Target, peptidyl-prolyl cis-trans isomerase C: MAKGKSKTGKVRASHILVEKHSQALDLIRRVQEGEDFGALAREHSSCSSAKKGGDLGYFSRGQMVKEFERAAYDLSVGAITTNPVKTQFGYHIIKRTG

Starting design, an 85-residue helical minibinder: GEEDDPDWRFYRRLIRMAERLHEEGPDDPEKRERIREIARFALFIIVKDGNFRRIMRKMIEVFGRFADENPSVAEGLRKVREMLQ

Predicted complex (target, then binder):
């Protein structure tokens, strides 16, 4: 199955929000190379969730921006987006944690 | 200062984005939907990172002292506590 779905309809995710596409690509590479996602979020994310390592907790469909929601629900638990997710807020790197 | 607070900078940026969209096209359906999206994102982040909860907890602390003698205050606090769950 190509999509990850919770039986309760909720997912848990963390994200890093940055302004530039190239910065998002660099951060994806650094996570893939073993750097800690939460530490990178605290250092680089422009979202206020940065102070919590990017943790957004659990959410259901309809609670988040459509592009973000689609990407988060399509991830397996433990996976990150391998391409930056564009929203009107910038570029997101998303990690599904539940 | 307050302008250097990462949380404040983030929310102020979102507010400015919504204001800009409104100024550019207050009756534009696409821009109105983008403004709705900004509001949804901001509220989601506020609730999840505890800023809304901090404000609401402060309200409970300040006004809890009046609840025993004022039923409308007690009812208001009940509603605030429900919002925090």

The site on the target combined nonpolar side chains (Leu56, Phe59, Met64, Val65 and Phe89) with a more polar stretch running from Ser46 to Lys52. Helix 1 of the starting binder lay against target Cys47, Ser48 and Lys51 and the loop bearing Gln88 and Phe89. Helix 2 ran from that loop across target Met64 to Leu56 and Lys52. All structures, and all verdicts on whether binding rose, fell or held steady, came from computation rather than measurement.

## Step 1: I45L/K48H

With I45L/K48H in helix 2, predicted affinity rose, and this variant became the working design. Binder Leu45 rested on target Cys47, as isoleucine had. Binder Lys48 had touched target Leu56 and hydrogen-bonded with Lys52 and Tyr58, whereas histidine only grazed Lys52. Binder Phe10 gained contact with target Leu17 and Ser46. Better seating of that ring may have outweighed the lost bonds, but neither substitution was tested alone.

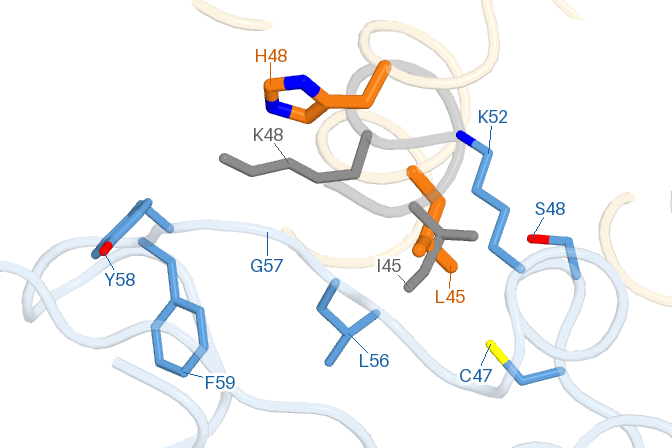
K48H and I45L near target Cys47, Lys52, Leu56 and Tyr58, with old side chains in gray, new ones in orange and target residues in blue. Each close-up shows one of several predicted models, with close polar atoms joined by dashes; the text follows the consensus of the predictions, so the two can differ.

## Step 2: I38V/R54K

The I38V/R54K variant was predicted to bind worse than the working design. In helix 2, binder Ile38 had reached both target Gln88 and Phe89, while the shorter valine reached only Phe89, although binder Arg34 now leaned on Gln88. Position 54, in helix 3, had no lasting target contact with either side chain. Reduced packing at position 38 was the more plausible cause, though it was not isolated.

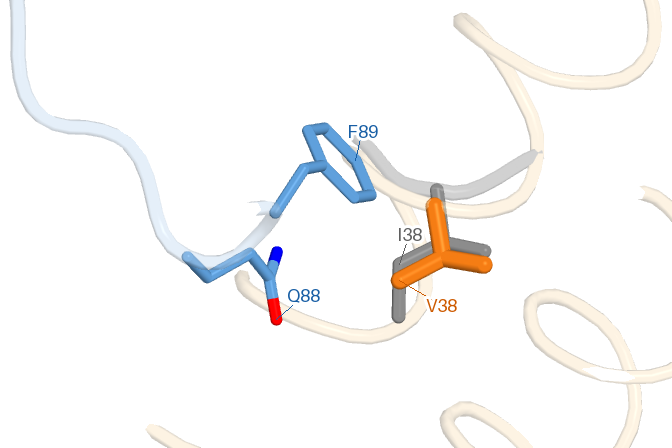
I38V beside target Gln88 and Phe89.

## Step 3: R40K

R40K weakened the modelled interaction and was not kept. The helix 2 arginine had brushed target Gly62, Gln63 and Met64, and lysine settled against Gln63. Binder Tyr11 lost its hydrogen bond to target Ser48 and binder Phe44 left target Gln63, while binder Arg13 gained a bond to target Ser46. These scattered shifts offered no single explanation.

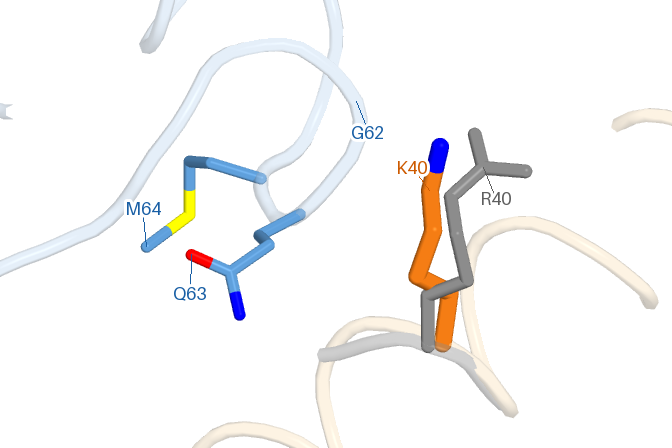
R40K with target Gly62, Gln63 and Met64.

## Step 4: R13L/I38M

R13L/I38M made the design far less likely to bind, by the model. Binder Arg13, in helix 1, had hydrogen-bonded to the backbone of target Phe89, and binder Ile38 had fitted against Gln88 and Phe89. The variant could not be placed reliably, so its contacts were unknown. Both substitutions faced the same target loop, and either might have disturbed the fit there.

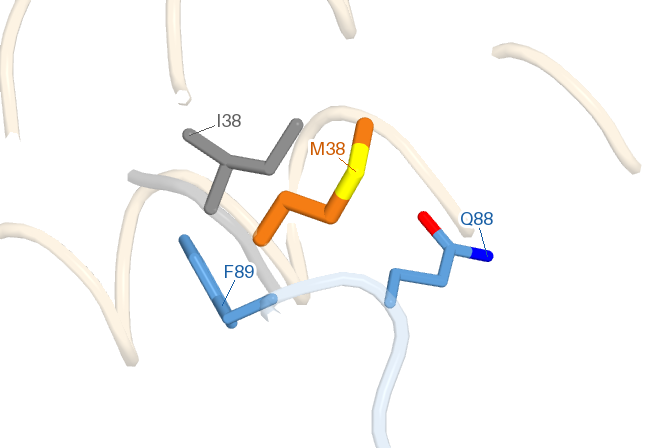
I38M next to target Gln88 and Phe89.

## Step 5: A39G

Predicted affinity fell with A39G. Neither residue at this position held a stable contact with the target. Elsewhere, binder Arg13 gained a hydrogen bond to target Ser46, and binder Phe44 lost contact with target Gln63. Glycine favors helices less than alanine does, so the cost may have come from a less stable helix 2.

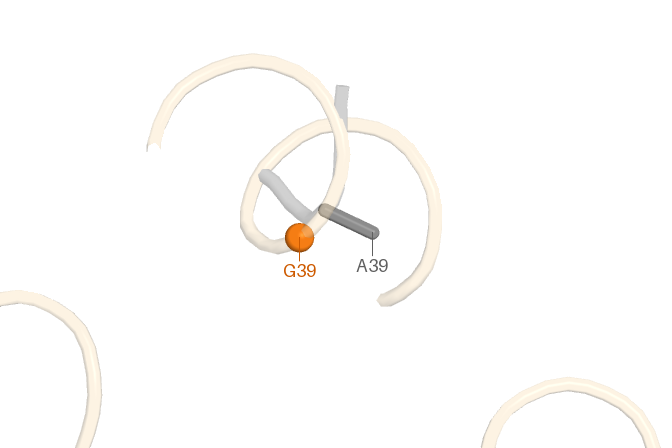
A39G in the binder, with no target residue near enough to be drawn.

## Step 6: F10Y

F10Y, in helix 1, was predicted to bind worse. Tyrosine touched the same target residues as phenylalanine: Leu17, Ser46, Cys47 and Ser48. However, binder Tyr11 lost its packing and hydrogen bond with target Ser48, and binder Arg13 lost its bond to target Phe89. Making room for the added hydroxyl may have displaced these neighbors.

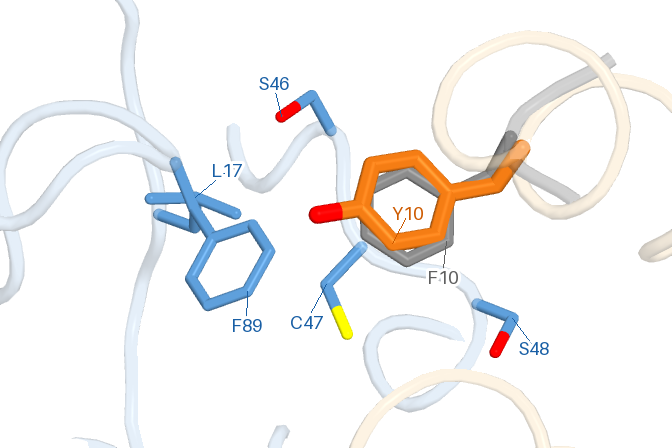
F10Y among target Leu17, Ser46, Cys47, Ser48 and Phe89.

## Step 7: D7V/F41L

The modelled interaction became much weaker with D7V/F41L. Binder Asp7, in helix 1, had touched target Ser48 and formed a salt bridge with Lys51, while binder Phe41, in helix 2, had lain against target Met64 and Phe89. No dependable arrangement emerged for the variant. Losing the charge, the aromatic ring or both could have been responsible.

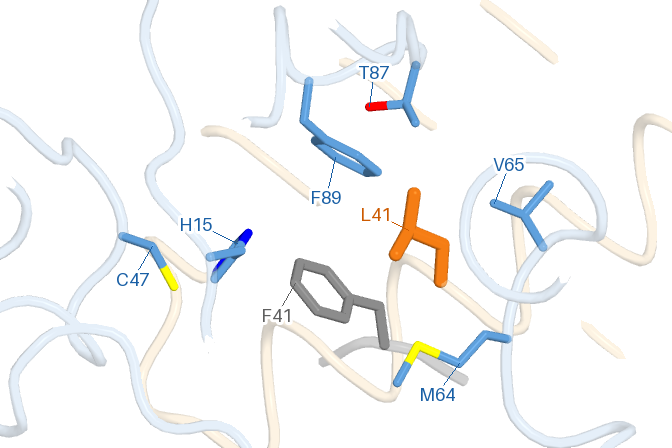
F41L with target His15, Cys47, Met64 and Phe89.

## Step 8: I38H

I38H alone caused a large fall in predicted affinity. The binder's isoleucine had packed against target Gln88 and Phe89, but with histidine the model found no convincing complex. A flat, polar ring was probably a poor replacement for branched hydrocarbon here. Together with the valine and methionine variants, this suggested a preference for the size and shape of isoleucine.

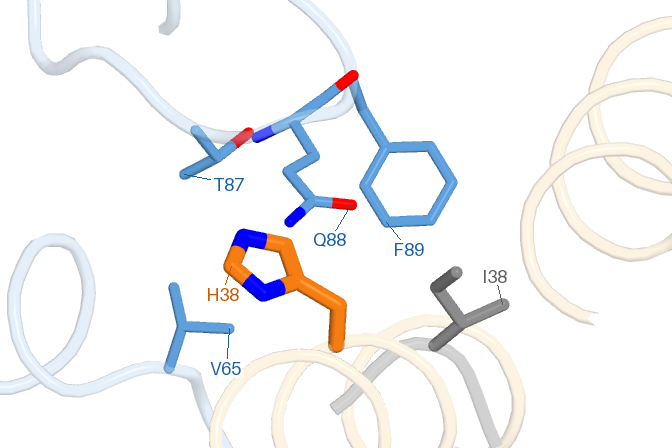
I38H near target Val65, Thr87, Gln88 and Phe89.

## Step 9: R12M

R12M was predicted to bind better and joined the working design. Neither side chain at this helix 1 position consistently touched the target. Binder Arg34 gained packing against target Gln88, while binder Asp7 lost packing against target Lys51 and binder Arg13 lost its bond to target Phe89. The contacts did not explain the gain.

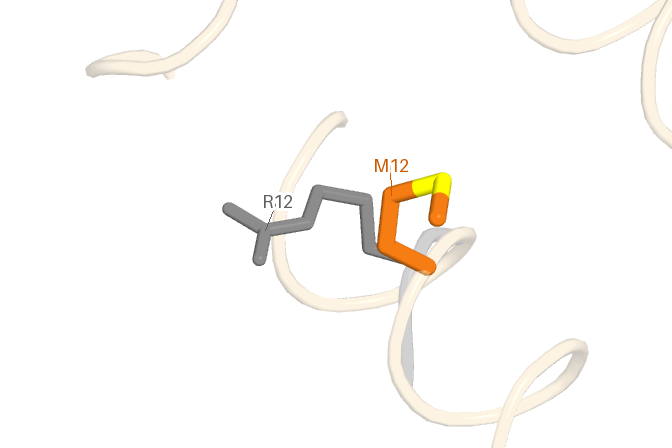
R12M in the binder, with no target residue within drawing range.

## Step 10: L45F

By the model, L45F left the binder less likely to bind than the new working design. Phenylalanine kept leucine's contact with target Cys47 and added Leu56. However, binder Phe10 lost target Leu17 and Ser46, and binder Phe41 exchanged target Met64 for His92. The larger ring seemed to gain its own contact by crowding other binder side chains.

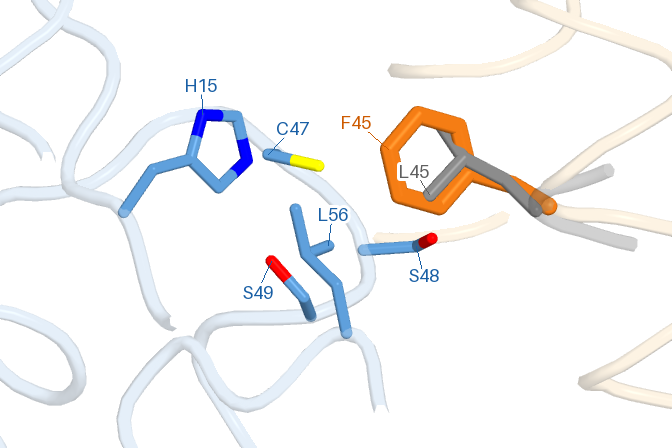
L45F near target His15, Cys47 and Leu56.

## Step 11: M17K/S72E

M17K/S72E left predicted affinity about the same and was not carried forward. In helix 1, binder Lys17 retained methionine's contact with target Gln88 but not Phe89. In helix 4, binder Glu72 lay against target Gly62 and Gln63, replacing serine's hydrogen bond to the Gly62 backbone. Binder Arg34 and Phe41 lost packing against target Gln88 and Met64, respectively. The substitutions may have been individually mild or may have offset each other.

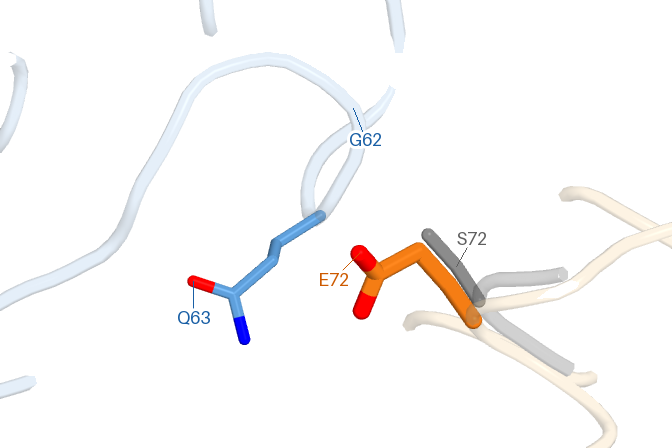
S72E beside target Gly62 and Gln63.

## Step 12: R40Y/D49Q

With R40Y/D49Q in helix 2, the modelled interaction got weaker. Binder Tyr40 hydrogen-bonded to target Gln63 and packed against it and Met64, where arginine had made only glancing contact. Binder Gln49 merely skimmed target Ser48 and Lys51, without aspartate's salt bridge to the latter. Binder Phe44 also lost target Phe59 and Gln63. The losses may have outweighed both tyrosine's contacts and the separation of binder Glu37 from the like-charged target Glu67.

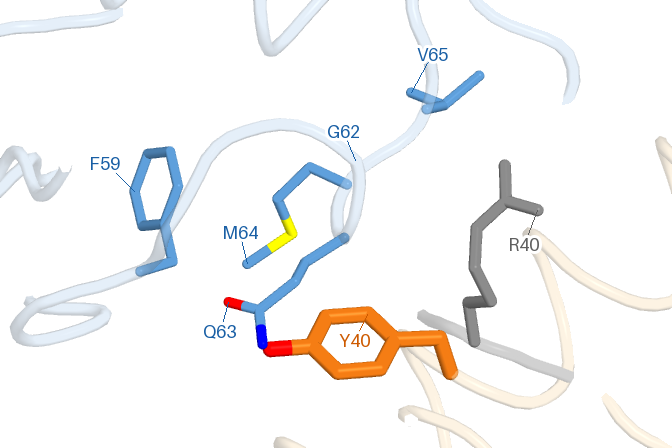
R40Y with target Phe59, Gln63 and Met64.

## Step 13: F44N/D49G

F44N/D49G was predicted to bind far worse. Binder Phe44, in helix 2, had covered target Leu56, Phe59, Gln63 and Met64, whereas asparagine offered only a hydrogen bond to the Gln63 backbone. Binder Gly49 lost the salt bridge to target Lys51 and scarcely reached Lys52. New contacts, including a bridge from binder Asp5 to target Lys51, did not compensate. Uncovering the nonpolar patch probably mattered, although its cost was not separated from that of D49G.

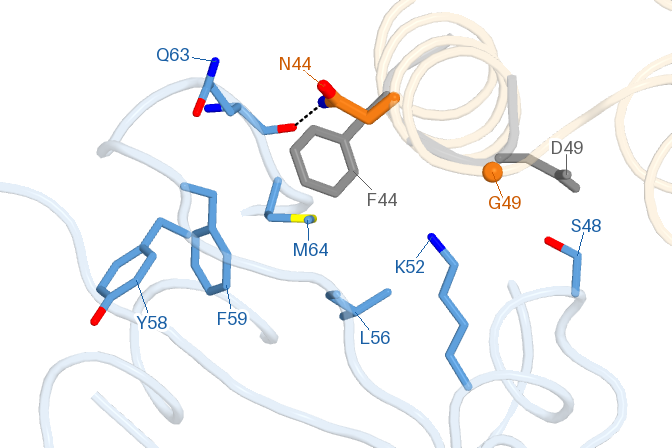
F44N and D49G near target Lys52, Leu56, Phe59, Gln63 and Met64.

## Step 14: R40K/N51R

R40K/N51R strengthened the modelled interaction, and both substitutions entered the working design. Binder Lys40 replaced arginine's faint contacts with hydrogen bonds to the backbone of target Gly62 and Met64, a natural role for its ammonium group. Binder Arg51, in a loop, approached the like-charged target Lys51, where asparagine had made no regular contact. Binder Arg34 gained a hydrogen bond to target Gln88, and binder Glu37 switched its bond from Gln88 to the backbone of target Lys66.

The new bonds may have helped, but R40K alone had lowered predicted affinity in step 3. Its effect may therefore have depended on N51R or R12M, or the gain may have come from N51R itself.

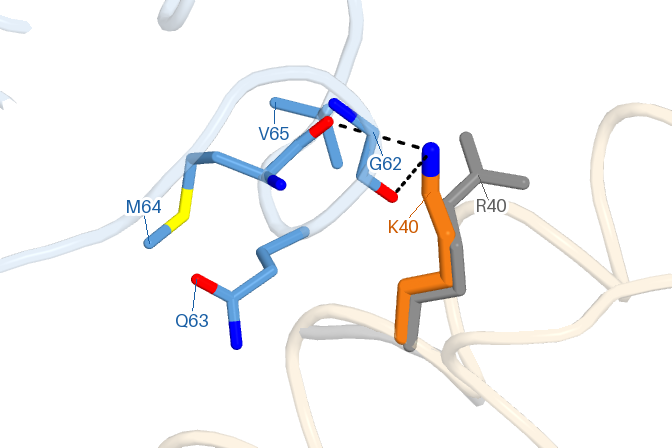
R40K alongside target Gly62, Gln63, Met64 and Val65.

## Step 15: L14G/L45G

Predicted affinity fell sharply with L14G/L45G. Binder Leu14, in helix 1, had rested on target Phe89, and binder Leu45 on target Cys47. The variant's position on the target was too uncertain to assign contacts. The glycines removed nonpolar surface and may also have loosened both helices.

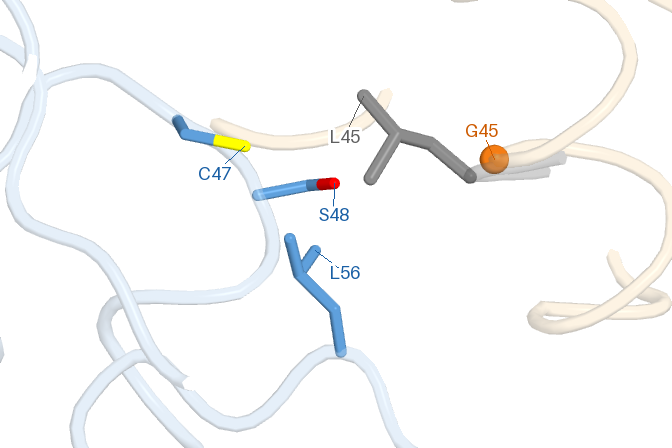
L45G near target Cys47, Ser48 and Leu56.

## Step 16: R34I/L45F

R34I/L45F was far less likely to bind, by the model, and was not kept. Binder Arg34, in helix 2, had hydrogen-bonded to target Gln88 through both backbone and side chain, while isoleucine hardly touched it. Binder Ile38 also lost Gln88. As in step 10, binder Phe45 added target Leu56 while binder Phe10 lost target Leu17 and Ser46. The steeper fall suggested an added cost from releasing Gln88, although the working design had changed in between.

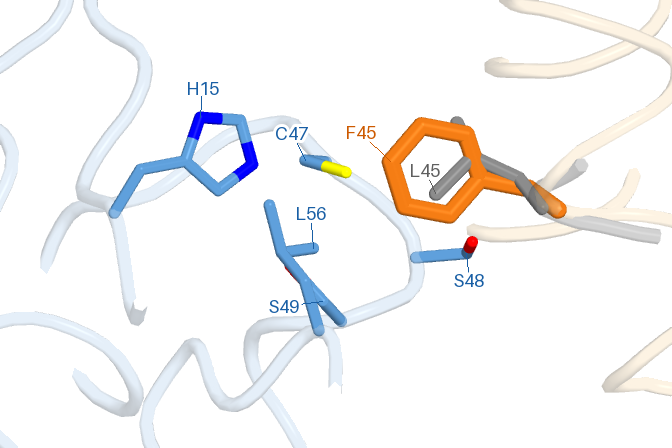
L45F with target His15, Cys47, Ser48 and Leu56.

## The final design and what the target favored

The best design came from step 14. It carried R12M/R40K/I45L/K48H/N51R and was predicted to bind far better than the start, with a confidently modelled interface.

Final design: GEEDDPDWRFYMRLIRMAERLHEEGPDDPEKRERIREIAKFALFLIVHDGRFRRIMRKMIEVFGRFADENPSVAEGLRKVREMLQ

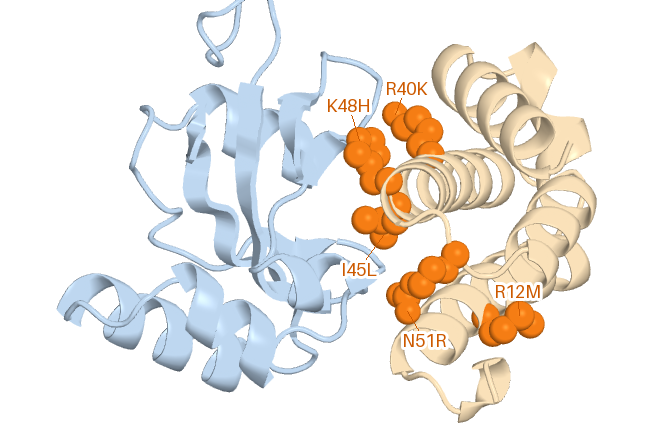
The whole final complex, with the target in pale blue, the binder in pale orange and side chains that differ from the start as orange spheres.

The predictions favored a closely fitted nonpolar center. Binder Phe10 lay on target Leu17, Ser46 and Cys47, binder Phe41 on target His15, Met64 and Phe89, and binder Phe44 on target Leu56, Phe59 and Met64. Aliphatic side chains completed it, with binder Leu14 and Ile38 against target Phe89 and binder Leu45 against target Cys47. Single substitutions supported phenylalanine at binder position 10, isoleucine at 38 and leucine at 45, whereas the evidence for 14, 41 and 44 came only from pairs.

Around this center, the favored designs kept acidic binder residues at 7 and 49 and a hydrogen-bonding arginine at 34 facing target Gln88, again on paired evidence. Lysine at binder position 40 was favored only in combination, and methionine at 12 for reasons the contacts did not reveal. The predictions argued against glycine in the binder's interface helices, an added hydroxyl at 10, a bulky ring at 45, and smaller or more polar side chains in the nonpolar center.